Mutations in a minibinder against Rpo6

The target was DNA-directed RNA polymerase subunit Rpo6 from Thermoprotei.

Target sequence: MSTSETEKLYYSKLTRFEVARVVGARALQLAYGAPPLFDISSFPIKDPVAIAIAELIRGLLPMSIKRRGIDGSTELVPVNKLITDDIKRYLESILDSWSQSRRL

Starting binder sequence: ESFFSSMSKSEVLLAIALFLLFFAFGEDEDESLTELFARPSSKFSSKALKKLVKKFVKKMKKKPGKDEYDEEKLAALEELEEILEAADEEE

Folding the sequences together gives this model.
């Protein structure tokens, strides 16, 4: 179809919606007993959403997202291939804000 | 149990819902969401938050001009509703 649609489907970074859904899914796994993928003993915020964000920033999540292929087929793309420095910095700023005074 | 035993599963689900609202829809879409996250403490009950989410979902589904990003928005809104339903069942 259009080149614009193809470029969106193969875009090289996570969308904000994909980030939110990956973090939410991982936080739920943690809430149901999955062990954290790094040592959280000195991590300043010990809730599952914050830990999931940290795991994503550190490239530890063995998770994939579904993206639509050119012909409408589903493609699984590892999230660690799509995480970029700008997304990491934004997520770090959220964690900083939470650790200073605010909680979700 | 989990490492997060000080938080109930309902509280975790609510925290996930708030993150989804803030990260996907925060300052871009609705001033009431900005107010929700500007408060020093998140004192909204799960009922109040569920009401806000339902109003937001209705508003977003009525927006014209559907494209690829609108499909992602609708999927995130559906997940948000499912999360809130699960939080009600876990309490």
């Amino acid at each position: 179809m259009s080149t614009s649609e193809t470029e969106k489907l193969y875009y090289s970074k996570l969308t904000r919606f994909e980030v939110a859904r990956v973090v939410g899914a991982r936080a739920l796994q943690l809430a149901y007993g999955a062990p954290p993928l790094f040592d959280i003993s000195s991590f300043p915020i010990k809730d599952p959403v914050a830990i999931a964000i940290a795991e994503l920033i550190r490239g530890l999540l063995p998770m994939s997202i579904k993206r639509r292929g050119i012909d409408g087929s589903t493609e699984l793309v590892p999230v660690n291939k799509l995480i970029t420095d700008d997304i990491k910095r934004y997520l770090e700023s959220i964690l900083d804000s939470w650790s200073q005074s605010r909680r979700l | 149990e989990s490492f997060f035993s000080s938080m109930s599963k309902s509280e975790v689900l609510l925290a996930i819902a708030l993150f989804l609202l803030f990260f996907a829809f925060g300052e871009d879409e609705d001033e009431s969401l900005t107010e929700l996250f500007a408060r020093p403490s998140s004192k909204f009950s799960s009922k109040a938050l569920k009401k806000l989410v339902k109003k937001f979902v209705k508003k977003m589904k009525k927006k014209p001009g559907k494209d690829e990003y609108d499909e992602e928005k609708l999927a995130a809104l559906e997940e948000l509703e499912e999360i809130l339903e699960a939080a009600d069942e876990e309490e």

All structures and effects on binding described here were computed, and none was measured.

The first mutant changed binder Leu18 to Val and Glu71 to Ala, and ranked worse than the starting design, which remained the incumbent. Leu18, in helix 1, had no steady target contact, while Glu71, in helix 4, had formed a salt bridge with target Arg68. Alanine cannot supply that charge, but the mutant could not be placed reliably, so the cause stayed uncertain.

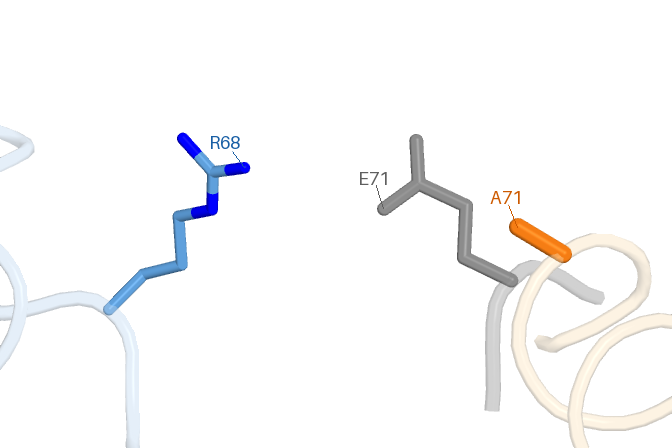
Glu71 to Ala near target Arg68, with the old side chain gray, the new one orange and target residues blue. Throughout, dashed lines are the polar contacts of just the one model drawn; the text counts only contacts that most of the models share.

Changing Phe19 to Trp and Pro40 to Leu was expected to hurt. Phe19, in helix 1, had nestled among target Ala20, Val23, Val49, Ile53 and Trp98, whereas Pro40, in helix 2, only grazed target Arg102. No dependable model of the complex emerged; tryptophan may have been too large for that hydrophobic patch.

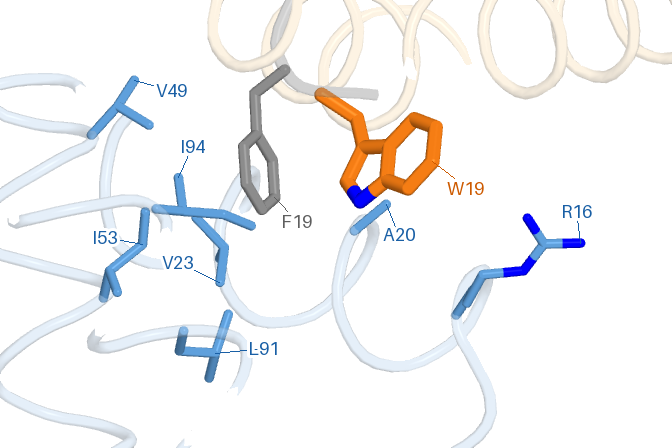
Phe19 to Trp among target Ala20, Val23, Val49 and Ile53.

With Ala24 to Asp and Ala38 to Val, the binder ranked far worse. The backbones of Ala24, in helix 1, and Ala38, in helix 2, had hydrogen bonded to target Arg16 and Arg102 respectively, and Ala24 had also touched target Phe17. The new binding mode was uncertain, though such close approaches may leave little room for charge or branching.

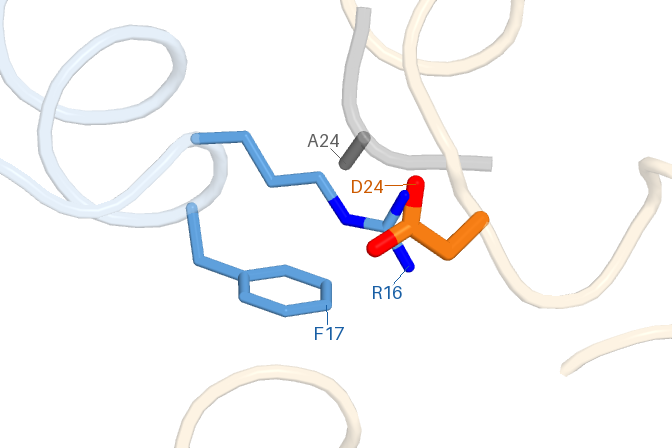
Ala24 to Asp, laid onto the earlier design's pose, near target Arg16 and Phe17.

Ala15 to Arg with Pro40 to Ala ranked better and became the incumbent. In helix 1, Ala15 had only brushed target Val49, whereas the long, positive arginine formed a salt bridge with target Asp47. Ala40 made no lasting contact. The bridge was a plausible source of the gain, although neither mutation was tested alone.

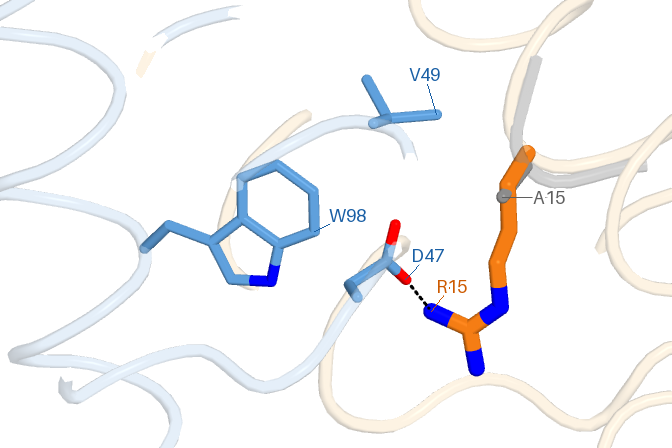
Ala15 to Arg near target Asp47, Val49 and Trp98.

The pairing of Ile16 to Leu and Ala38 to Ser was expected to hurt greatly. Ile16, in helix 1, had rested on target Gly24, Ala27 and Leu28, and the incumbent's Ala38 on target Ser97 and Trp98. Without a trustworthy placement of the mutant, either leucine's different branching or serine's polarity could have been responsible.

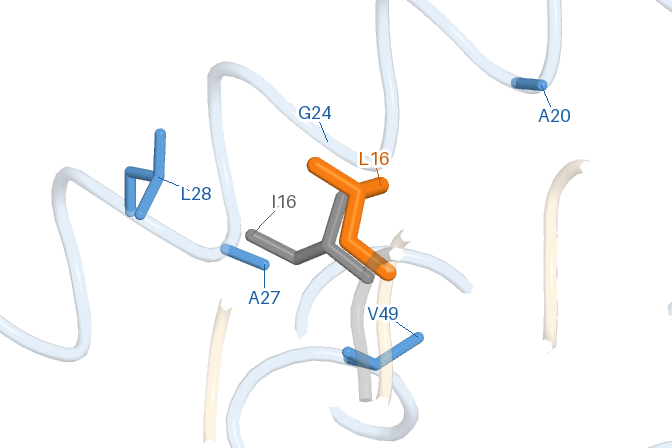
Ile16 to Leu beside target Gly24, Ala27 and Leu28.

Ser5 to Gly together with Leu13 to Tyr was expected to help, and both were carried forward. Binder position 5, in a loop, had no steady contact before or after. Tyr13, in helix 1, kept leucine's packing against target Leu28 and added a hydrogen bond to target Tyr32, suggesting that a ring with a polar tip suited this spot.

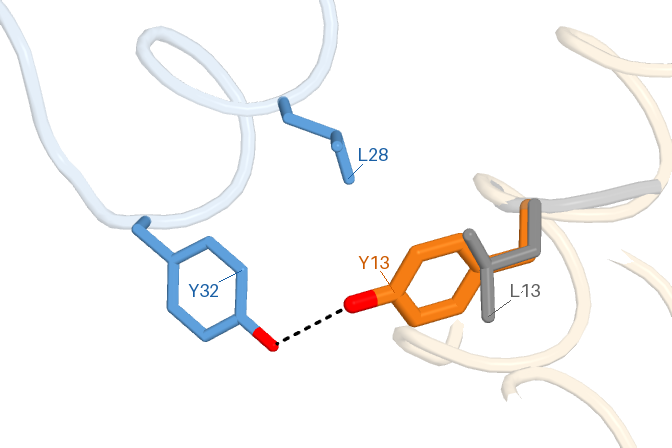
Leu13 to Tyr beside target Leu28 and Tyr32.

A mutant carrying Arg15 to Met and Phe19 to Arg ranked far worse. It removed the charge that had paired with target Asp47 and introduced one where phenylalanine had met target Ala20, Val23, Val49 and Ile53. Burying a charge is usually costly, but the complex was too uncertain to show which change mattered.

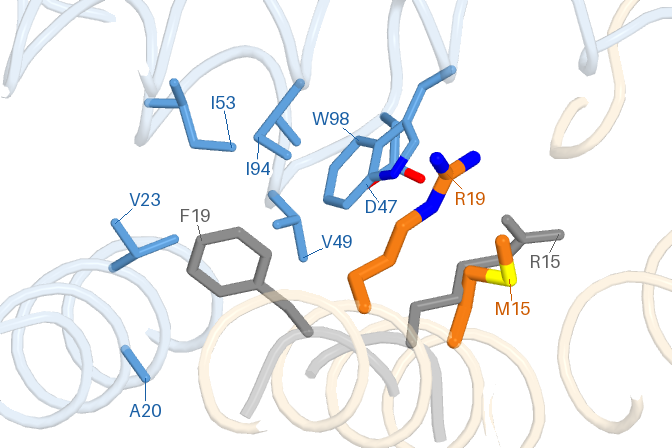
Phe19 to Arg and Arg15 to Met near target Val23, Asp47, Val49 and Ile53.

On its own, Ser41 to Lys ranked far worse. The serine, in helix 2, had sat against target Trp98, while lysine merely skimmed target Ser101, Arg103 and Leu104. Binder Thr34 and Phe37 also lost target Ile94, suggesting that the longer side chain displaced the helix.

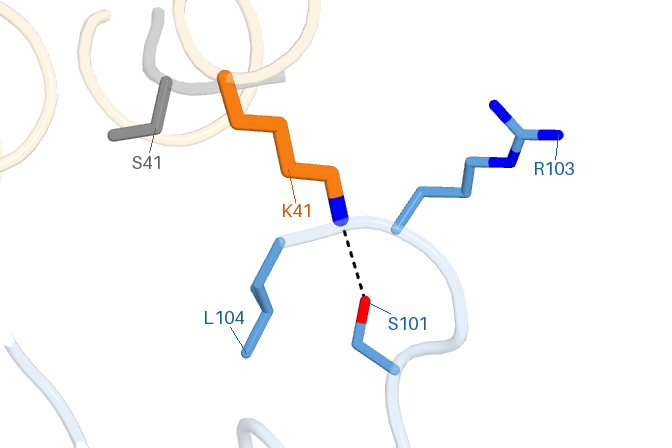
Ser41 to Lys, with the old binder laid onto the new pose, near target Ser101, Arg103 and Leu104.

Combining Phe4 to His with Arg15 to Gln was expected to hurt. From its loop, Phe4 had covered target Leu30, Lys46, Asp47, Pro48 and Ile51; the more polar histidine reached only target Ala31. Gln15 gained packing but replaced the salt bridge to target Asp47 with a hydrogen bond. Either loss might have explained the result.

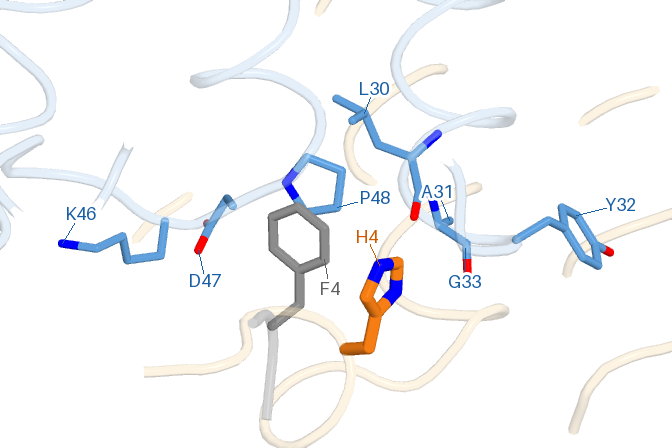
Phe4 to His near target Leu30, Ala31, Lys46, Asp47 and Pro48.

Phe3 to Met plus Glu72 to Lys ranked worse. Loop residue Phe3 had lain against target Ile40, Lys46 and Ile51, whereas methionine touched target Pro36. In helix 4, Lys72 kept target Phe17 but lost glutamate's hydrogen bond and packing with target Thr15. Removing the like charge near target Glu18 apparently did not compensate.

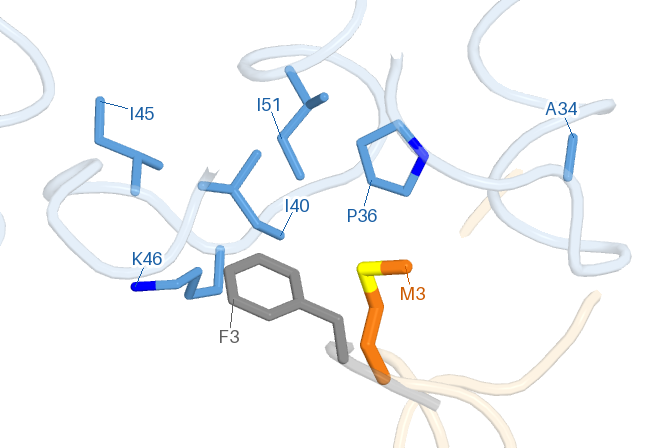
Phe3 to Met near target Pro36, Ile40, Lys46 and Ile51.

Mutating Ile16 to Tyr and Asp28 to Ser was expected to hurt. Tyr16 retained target Gly24 but not Ala27 or Leu28, and loop residue Ser28 offered target Arg16 a hydrogen bond in place of a salt bridge. Together with the earlier leucine mutant, this hinted that isoleucine's shape mattered, though neither mutant isolated it.

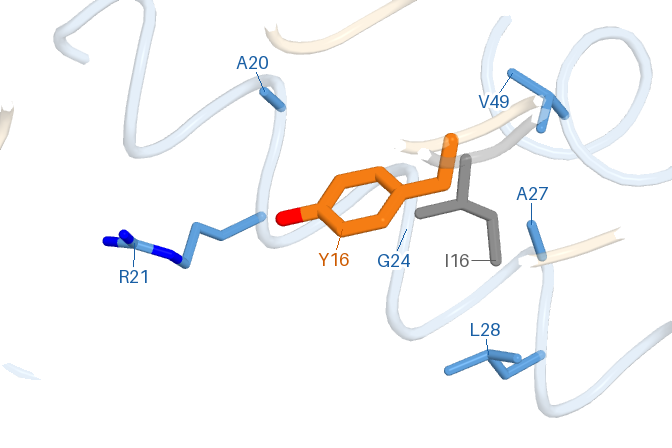
Ile16 to Tyr beside target Gly24, Ala27 and Leu28.

The single mutation Ser41 to Pro ranked far worse. Proline still touched target Trp98, so the local contact did not explain the drop. Since proline lacks a backbone amide hydrogen, it may have distorted helix 2.

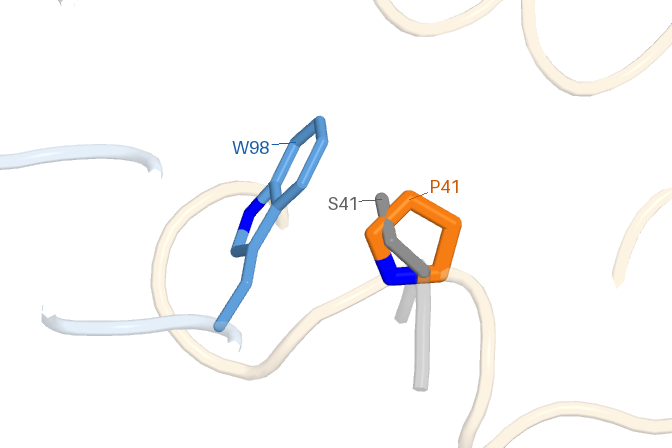
Ser41 to Pro beside target Trp98.

Phe22 to Tyr and Phe23 to Ala, both in helix 1, were together expected to hurt badly. Tyr22 kept target Tyr90 but lost Ile94. Phe23 had fitted among target Arg16, Val19, Tyr90, Leu91 and Ile94, of which alanine reached only Arg16, probably leaving a hydrophobic pocket unfilled.

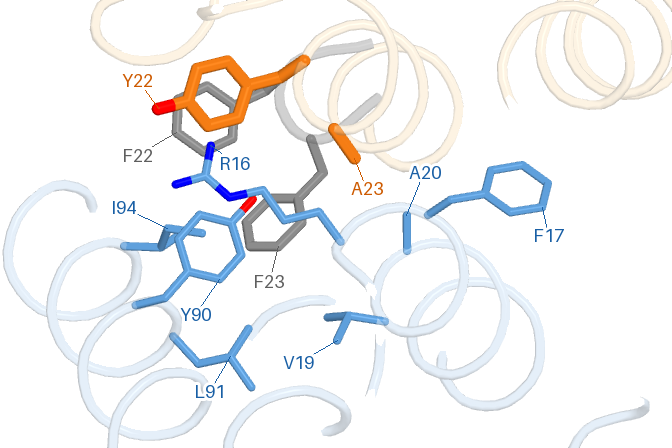
Phe23 to Ala and Phe22 to Tyr near target Arg16, Val19, Tyr90, Leu91 and Ile94.

With Asp28 to Phe and Lys43 to Asp, the design ranked worse. Phe28 gave up the salt bridge with target Arg16 and settled on target Ile94, which binder Phe22 no longer touched. Position 43, in helix 2, only grazed target Ser101 after the change and had little contact before, making the lost bridge the likelier cause.

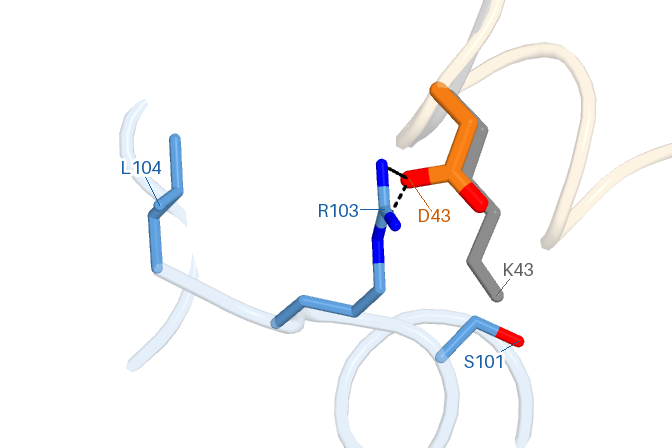
Lys43 to Asp near target Ser101, Arg103 and Leu104.

Phe23 to Val, made alone, was expected to hurt. Valine stayed against target Arg16 but lost target Val19, Tyr90, Leu91 and Ile94. Being hydrophobic seemed insufficient without the reach of the ring.

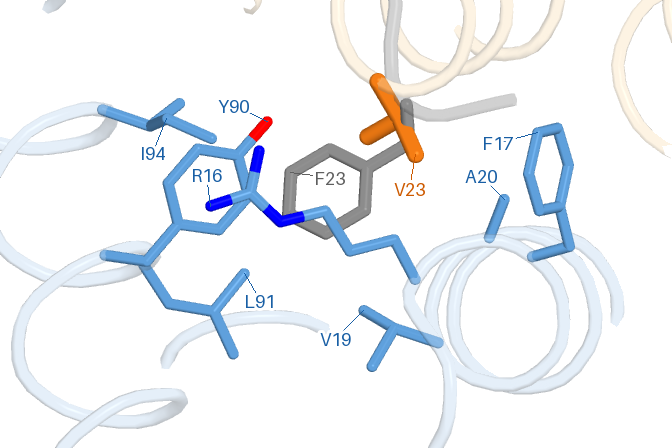
Phe23 to Val near target Arg16, Val19, Tyr90, Leu91 and Ile94.

Leu20 to Lys ranked better and joined the incumbent. Leucine, in helix 1, had touched target Phe17 and Ala20; lysine kept only the latter and formed no salt bridge, so its own contacts did not explain the gain. Binder Phe19 picked up target Leu91 and binder Phe25 picked up target Phe17, so neighboring rings may have settled more snugly.

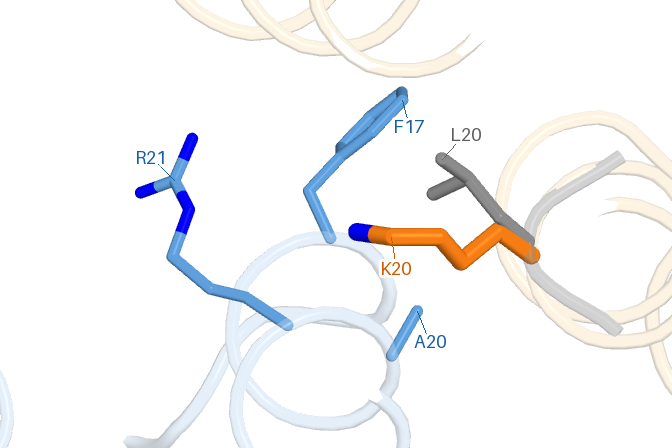
Leu20 to Lys near target Phe17, Ala20 and Arg21.

Changing Lys9 to Leu left the ranking about the same, and the incumbent kept lysine. Both side chains leaned on target Tyr32 from helix 1, suggesting that either hydrocarbon chain could serve against the ring.

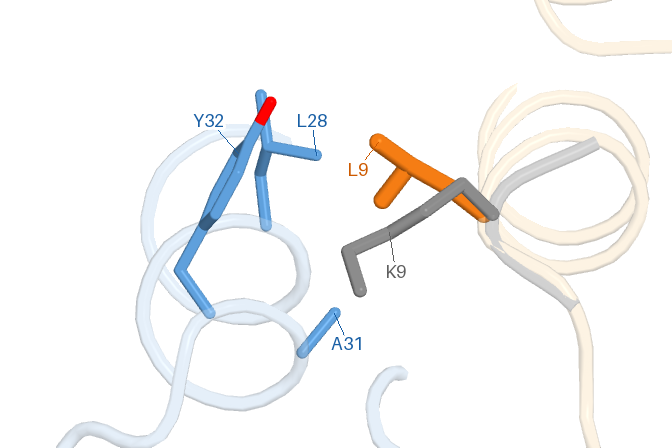
Lys9 to Leu near target Leu28, Ala31 and Tyr32.

Ser41 to Lys, now in the binder carrying Lys20, was expected to hurt greatly. This time lysine kept the contact with target Trp98 and hydrogen bonded to its backbone. However, binder Asp28 lost its salt bridge to target Arg16, and binder Glu29 and Thr34 left target Tyr90 and Ile94 respectively. Accommodating lysine again appeared to cost contacts elsewhere.

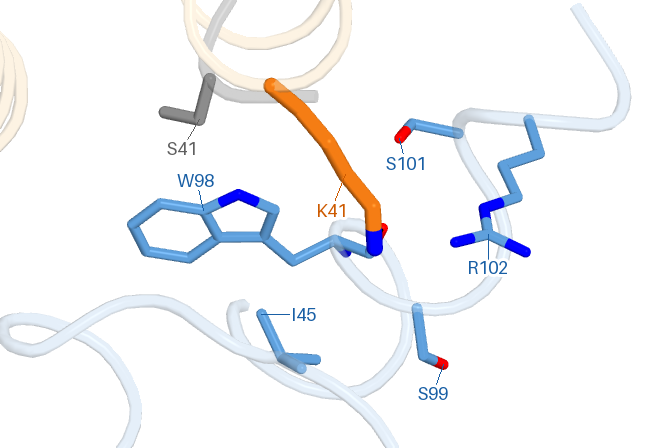
Ser41 to Lys near target Trp98, Ser99, Ser101 and Arg102.

In the same incumbent, Phe23 to Val ranked far worse. Valine touched target Arg16 and Ala20, with a backbone hydrogen bond to the former, but gave up target Val19, Tyr90, Leu91 and Ile94. The packing recently gained by binder Phe19 and Phe25 also vanished, perhaps explaining the steeper penalty.

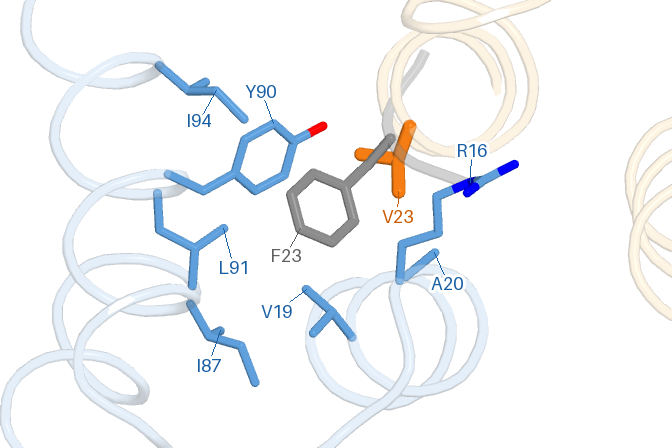
Phe23 to Val near target Arg16, Ala20, Tyr90, Leu91 and Ile94.

The best design carried Ser5 to Gly, Leu13 to Tyr, Ala15 to Arg, Leu20 to Lys and Pro40 to Ala. It ranked far better than the start, and its interface was predicted with confidence.

Final binder sequence: ESFFGSMSKSEVYLRIALFKLFFAFGEDEDESLTELFARASSKFSSKALKKLVKKFVKKMKKKPGKDEYDEEKLAALEELEEILEAADEEE

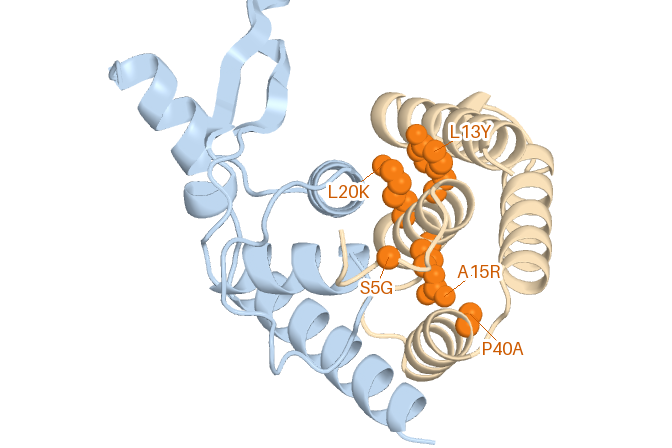
The final complex, with the target pale blue, the binder pale orange and side chains that differ from the start as orange spheres.

Overall, the predictions favored a hydrophobic face on binder helix 1: Ile16 against target Gly24, Ala27 and Leu28, Phe19 against target Val23, Val49 and Ile53, and Phe22 and Phe23 against target Tyr90 and Ile94. The case for a large ring was clearest at binder position 23, which was tested alone. Phe3 and Phe4 in the binder's loop extended the packing to target Ile51.

Around that core, the favored designs paired binder Arg15 with target Asp47, binder Asp28 with target Arg16 and binder Glu72 with target Thr15. They also had tyrosine at binder position 13, lysine at 20, and small Ala38 and Ser41 where helix 2 met target Trp98. The predictions argued against shrinking Phe23 or putting lysine or proline at 41 and, less firmly because the mutations came in pairs, against reshaping Ile16, adding bulk or charge at Phe19, or removing the salt bridges.